Client: The target is a bacterial (2Fe-2S) ferredoxin domain-containing protein.

Target sequence: MKKKITVCIGSACHVKGSARVVEQLETLVKTYQVADKVELAGIFCTGNCQRGVSTTFDGKSFSLNENNTEEFFVKEVLPTLK

Starting minibinder: SLHRKEEILALIEKAYNAFENGDDTAAREFMREIIKIMEEDPDLYSEEAIEIAEEIYNKIAEGISSTEFLTLIVKLMSAVLN

The predicted pose of the binder on its target:
């Protein structure tokens, strides 16, 4: 059963930031060869552009951008995928 | 002239929700409508946006993963908003 990383994609001012975060996450899933264990999902939401890209995983919320997405994946996602 | 970007974004949300509910036929019909709108006003929409929409349309029929689908959807939204 795959775990799910859910990324906010709903606001016009968020969409470019969301695209970067989603692209980074897709690359990380491929790089660590965990596509059978985790998948990405989107949610259309009205987000605050000032707080980064709202992301949920394993019941916890994160504010992601291009500078912290890899750290999030390595520290929060990978340890749960066994 | 009248911008149809809001209509395209609403159709993208409908296509995403249809795909996530397993309704590939509806998802492809929404993508066809998006392509039609963009082709009616080619000076307003980049070739990149049209190409992404066509890729989504074809890949739904070929069996696209949820992760790749999300990636292409957010790229399309970003391209439409440029």
């Amino acid at each position: 059963m795959k775990k799910k990383i859910t990324v906010c994609i709903g606001s016009a001012c968020h969409v470019k930031g969301s695209a970067r975060v989603v692209e980074q996450l897709e690359t990380l899933v491929k790089t660590y060869q965990v596509a059978d264990k985790v998948e990405l999902a989107g949610i259309f939401c009205t987000g605050n552009c000032q707080r980064g890209v709202s992301t949920t995983f394993d019941g916890k919320s994160f504010s992601l951008n291009e500078n912290n997405t890899e750290e999030f994946f390595v520290k929060e996602v990978l340890p749960t995928l066994k | 002239s009248l911008h149809r970007k809001e209509e395209i974004l609403a159709l993208i949300e409908k296509a995403y929700n249809a795909f996530e509910n397993g309704d590939d036929t509806a998802a492809r019909e929404f993508m066809r409508e998006i392509i039609k709108i963009m082709e009616e006003d080619p000076d307003l929409y980049s070739e990149e946006a049209i190409e992404i929409a066509e890729e989504i349309y074809n890949k739904i029929a070929e069996g696209i993963s949820s992760t790749e689908f999300l990636t292409l959807i957010v790229k399309l939204m970003s391209a439409v908003l440029n």

Consultant: All structures and effects of sequence changes here are computed predictions, not measurements.

Client: What happens when the binder takes two swaps, glutamate 13 to tryptophan and leucine 81 to phenylalanine?

Consultant: This candidate scores below the start. Originally, Glu13 rests against target Phe44, and Leu81 against target Ala12 and Val15. The larger rings may fit poorly, but no reliable bound arrangement emerges to check that.

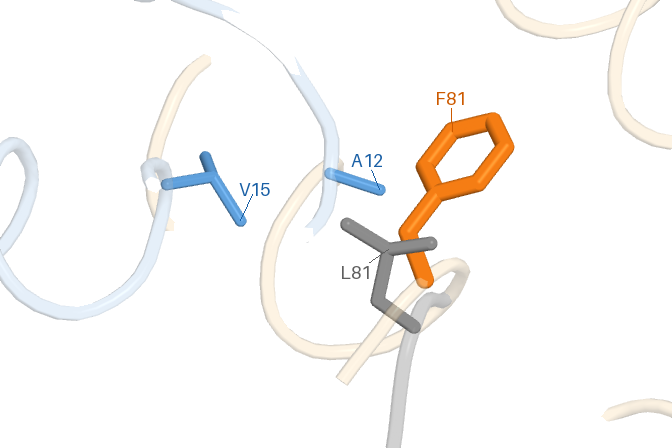
Leucine 81 to phenylalanine near target Ala12 and Val15, with the old side chain gray, the new orange and target residues blue. Here and below, any dashes link polar atoms that lie close in one sampled model; the text goes by what most predictions agree on, which may be fewer bonds.

Client: And glutamate 48 to arginine with threonine 71 to valine?

Consultant: A predicted gain makes this the current lead. Val71, on helix 4, gives up threonine's hydrogen bond to target Glu26 but still touches it and reaches target Val22. That nonpolar contact may help, though Arg48, away from the interface, could also contribute.

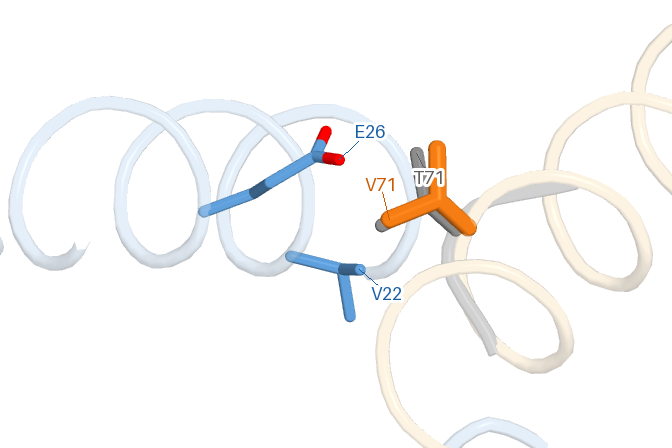
Threonine 71 to valine, with target Val22 and Glu26.

Client: How about serine 66 to leucine and valine 71 to lysine?

Consultant: Predicted binding is about level, so neither is kept. Leu66 meets target Ala41, while Lys71 forms a salt bridge with target Glu26 but leaves Val22. These changes may cancel out.

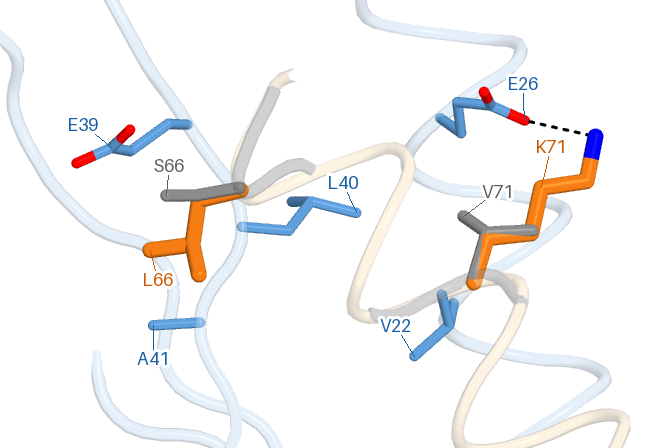
Valine 71 to lysine and serine 66 to leucine, with target Val22, Glu26 and Ala41.

Client: Leucine 2 to asparagine, glutamate 40 to aspartate, valine 74 to threonine and serine 78 to aspartate?

Consultant: It roughly ties with the current lead, which stays. Thr74, shaped much like valine, retains target Ile9 and Ala19 but loses Val22. Asp78 lies against target Lys16, and binder positions 2 and 40 make no lasting contact.

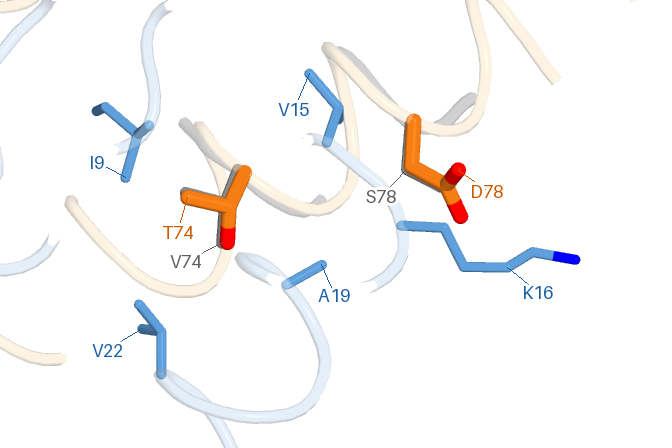
Valine 74 to threonine and serine 78 to aspartate, with target Ile9, Lys16, Ala19 and Val22.

Client: What of glutamate 13 to aspartate, isoleucine 73 to methionine, valine 74 to leucine and leucine 81 to methionine?

Consultant: Predicted binding is weaker. Leu74 touches target Ser18 instead of Ala19, Met81 loses target Val15, and Val71 leaves target Val22 and Glu26. Helix 1 gains contacts, so the longer leucine may be shifting the binder.

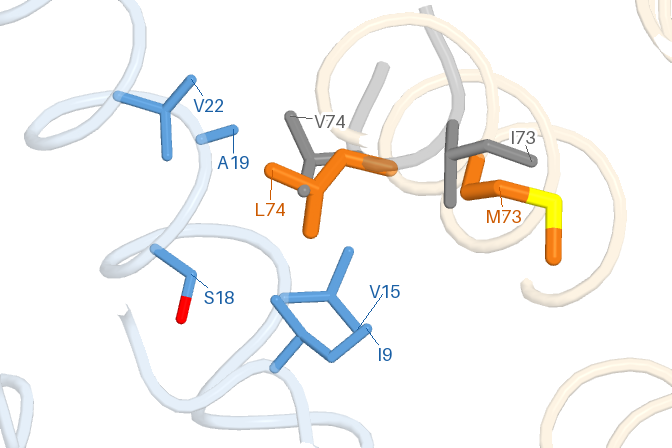
Valine 74 to leucine and isoleucine 73 to methionine, with target Ile9, Ser18 and Ala19.

Client: Glutamate 13 to methionine, lysine 75 to asparagine, methionine 77 to valine and serine 78 to tyrosine?

Consultant: That brings a large predicted loss. Asn75 hydrogen-bonds to target Glu23, but the shorter Val77 no longer reaches target Phe44. Binder Leu70 and Val74 also lose target Ile9 and Val22, respectively, suggesting looser hydrophobic packing.

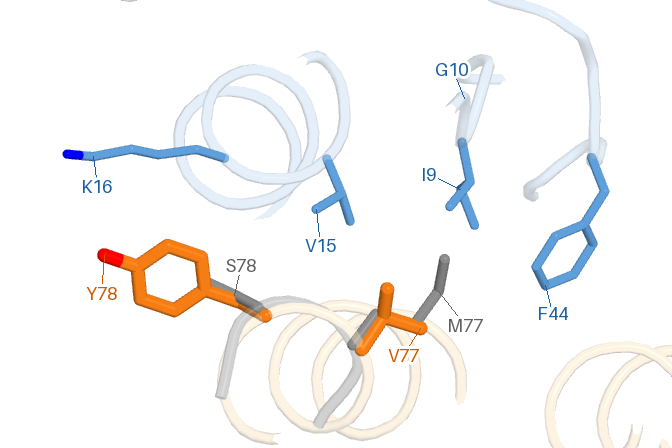
Methionine 77 to valine and serine 78 to tyrosine, with target Val15, Lys16 and Phe44.

Client: What do tyrosine 16 to proline and asparagine 82 to threonine do?

Consultant: The pair scores below the current lead. Tyr16's hydrogen bond to the target's Gly42 backbone disappears, as does Asn82's to target Lys16. Proline may also distort helix 1.

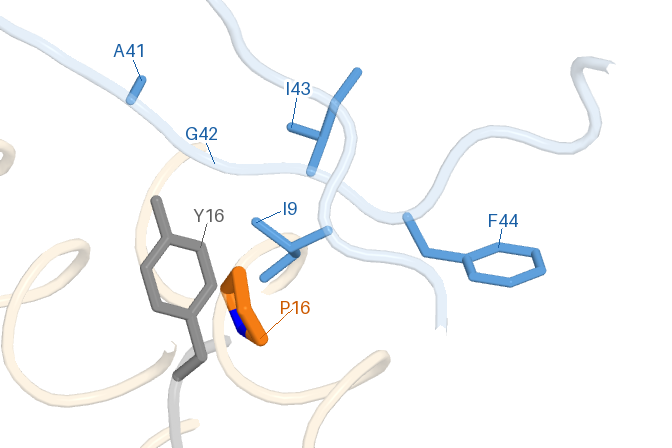
Tyrosine 16 to proline, with target Ile9, Gly42 and Phe44.

Client: Valine 74 to aspartate, methionine 77 to phenylalanine and leucine 81 to lysine?

Consultant: Predicted binding is far weaker, and the binder's placement becomes uncertain. The original side chains cover nonpolar target residues, including Ile9, Val15 and Ala19, where burying charges is probably costly.

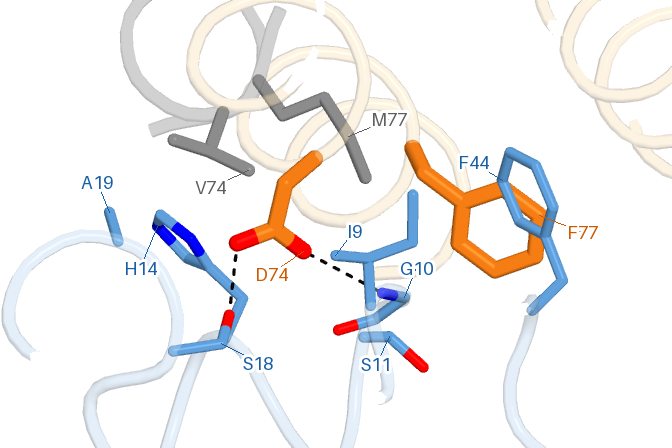
Valine 74 to aspartate and methionine 77 to phenylalanine, with target Ile9, Ala19 and Phe44.

Client: And glutamate 13 to arginine, valine 74 to glycine, lysine 75 to threonine and leucine 81 to glutamine?

Consultant: This scores far below the current lead, without a dependable bound structure. Glycine removes the side chain that fits against target Ile9, Ala19 and Val22, and may loosen helix 4.

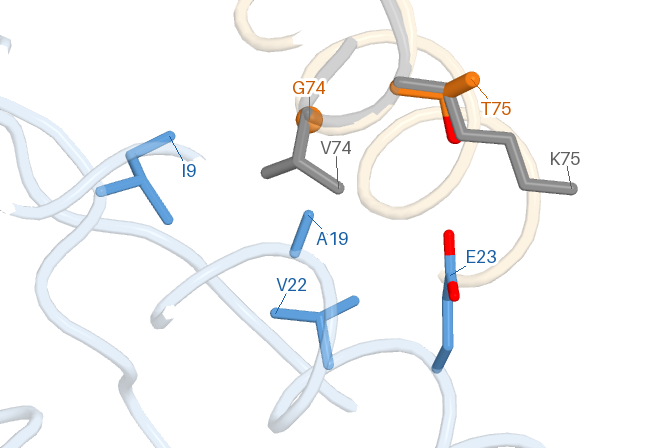
Valine 74 to glycine and lysine 75 to threonine, overlaid on the earlier design's pose, with target Ile9, Ala19, Val22 and Glu23.

Client: How do valine 74 to isoleucine and lysine 75 to leucine fare?

Consultant: They give a predicted loss. Ile74 keeps valine's partners, but Leu75 only grazes target Glu23, and Val71 loses target Val22 and Glu26. Either the extra bulk or the missing positive charge could be responsible.

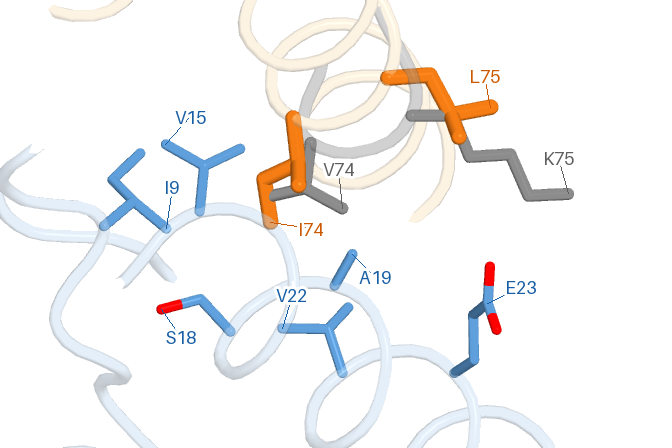
Valine 74 to isoleucine and lysine 75 to leucine, with target Ile9, Ala19, Val22 and Glu23.

Client: Glutamate 13 to arginine with serine 66 to proline?

Consultant: Predicted binding is stronger, and this becomes the current lead. Arg13 stays against target Phe44, while Pro66 settles onto target Glu39, which serine only brushed. Proline may steady the beginning of helix 4, though neither swap is tested alone.

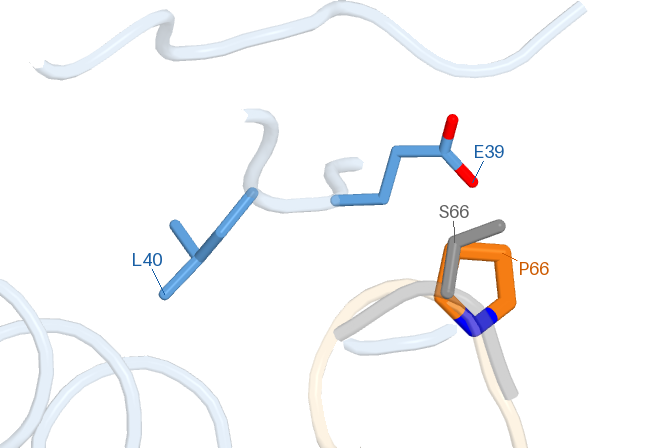
Serine 66 to proline, with target Glu39 and Leu40.

Client: What about glutamate 7 to arginine, arginine 13 to glutamate and glutamate 68 to aspartate?

Consultant: This scores above the current lead and replaces it. The contacts don't explain why: Arg7 has no stable target partner, Glu13 still touches target Phe44, and Asp68 sits near target Glu26, another negative charge.

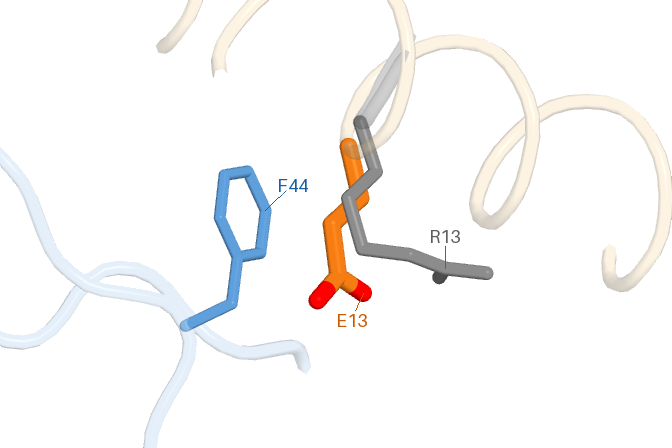
Arginine 13 to glutamate, with target Phe44.

Client: Glutamate 13 to aspartate, tyrosine 16 to isoleucine, proline 66 to leucine and valine 74 to alanine?

Consultant: The predicted loss is large, and the binder cannot be placed reliably. Isoleucine lacks tyrosine's means of hydrogen-bonding to target Gly42, and alanine probably underfills the space beside target Ile9, Ala19 and Val22.

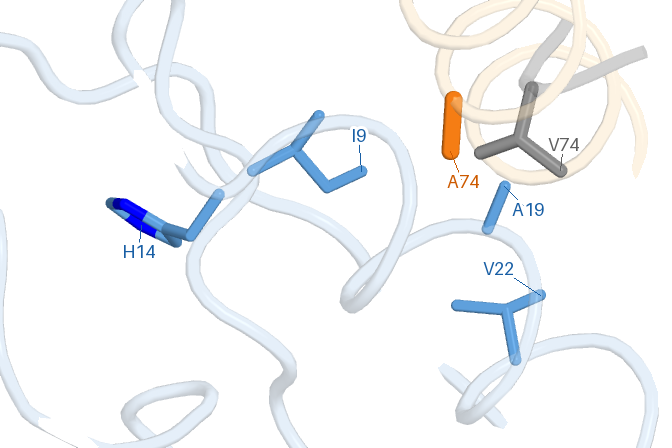
Valine 74 to alanine, with target Ile9, Ala19 and Val22.

Client: And glutamate 13 to methionine, leucine 70 to histidine and isoleucine 73 to valine?

Consultant: That candidate scores far below the current lead, with no trustworthy bound arrangement. Leu70 nestles among target Ile9, Val22, Leu40 and Ala41, a hydrophobic patch likely ill suited to polar histidine.

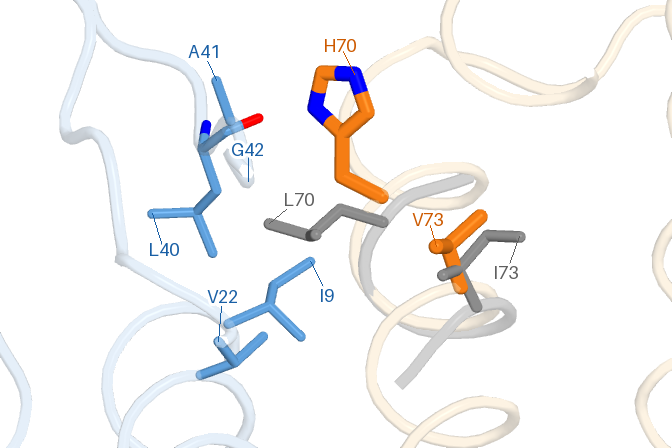
Leucine 70 to histidine and isoleucine 73 to valine, with target Ile9, Val22, Leu40 and Ala41.

Client: Glutamate 6 to glutamine, isoleucine 8 to valine, phenylalanine 69 to leucine and lysine 75 to arginine?

Consultant: With stronger predicted binding, this takes over as the current lead. Arg75 forms a salt bridge with target Glu23, whereas Lys75 in the preceding lead has no consistent partner. That plausibly helps, although the other swaps could act indirectly without touching the target.

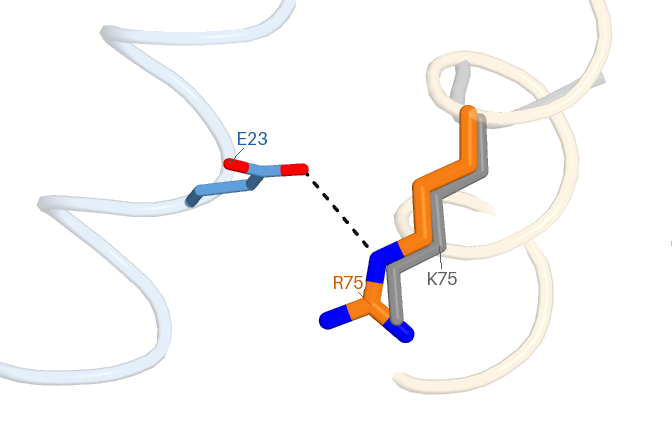
Lysine 75 to arginine, with target Glu23.

Client: How about tyrosine 16 to lysine, glutamate 20 to aspartate and leucine 81 to phenylalanine?

Consultant: Predicted binding is much weaker. Lys16 preserves the hydrogen bond to target Gly42, and Phe81 reaches target Ser11 and His14, but Pro66 leaves target Glu39. The contacts hardly explain so large a drop; losing tyrosine's ring may matter.

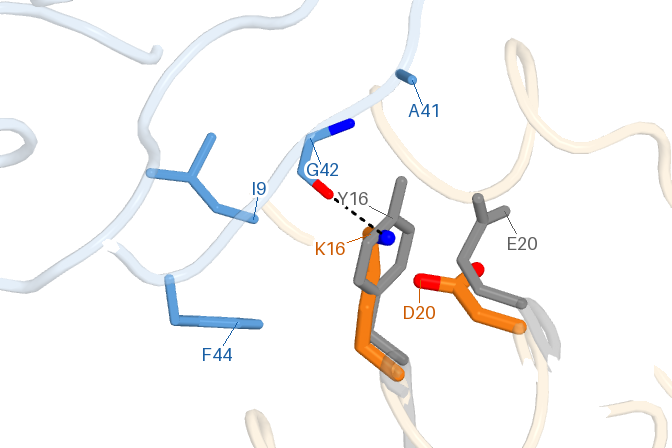
Tyrosine 16 to lysine and glutamate 20 to aspartate, with target Ala41, Gly42 and Phe44.

Client: Glutamate 13 to tyrosine, tyrosine 16 to methionine, valine 74 to leucine and arginine 75 to asparagine?

Consultant: Together they bring a large predicted loss. Met16 and Leu74 still lie against the target, but the hydrogen bond to its Gly42 and the salt bridge to its Glu23 both vanish. Packing apparently fails to compensate.

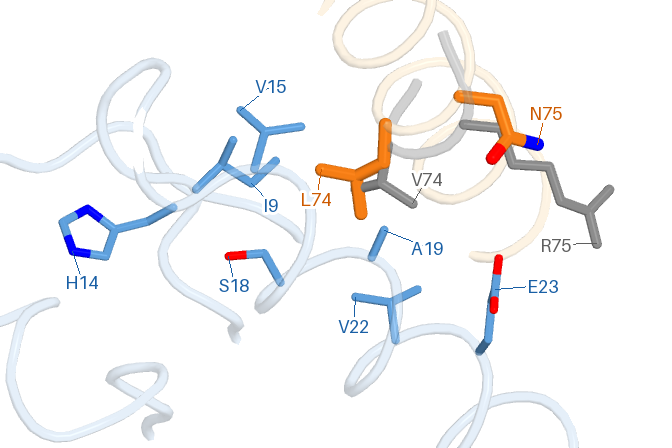
Valine 74 to leucine and arginine 75 to asparagine, with target Ile9, Ser18, Val22 and Glu23.

Client: Which design comes out best overall?

Consultant: The candidate that introduces Arg75, which scores far above the start and has a confidently predicted interface. It also carries Gln6, Arg7, Val8, Arg48, Pro66, Asp68, Leu69 and Val71.

Final sequence: SLHRKQRVLALIEKAYNAFENGDDTAAREFMREIIKIMEEDPDLYSERAIEIAEEIYNKIAEGISPTDLLVLIVRLMSAVLN

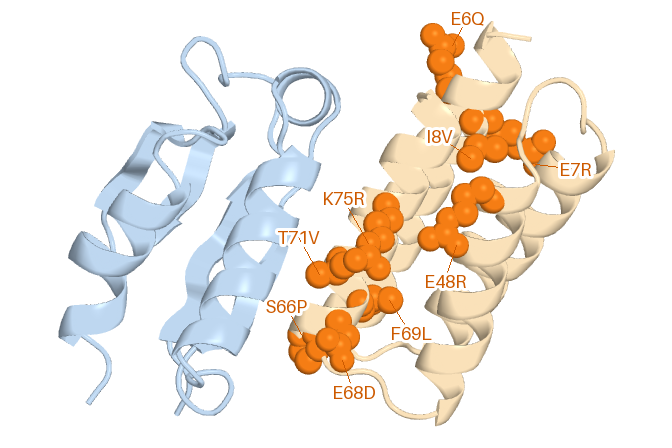
The final complex, with the target pale blue, the binder pale orange and side chains that differ from the start as orange spheres.

Client: So what does this target want from a binder?

Consultant: The predictions favor a nonpolar face on helix 4, with Leu70 and Val74 against target Ile9 and Val22, and Met77 long enough to reach target Phe44. From helix 1, Tyr16 adds a ring against that same phenylalanine. Tyr16 and Thr67 also hydrogen-bond to the target backbone at Gly42 and Leu40, respectively. Around this core, the favored design sets Pro66 against target Glu39, Val71 against target Glu26 and positive Arg75 opposite target Glu23.

They disfavor replacing Tyr16, making position 70 polar, or making position 74 larger, smaller or charged, though similarly shaped threonine appears tolerated there. Because every candidate combines swaps, these preferences for individual positions remain inferences.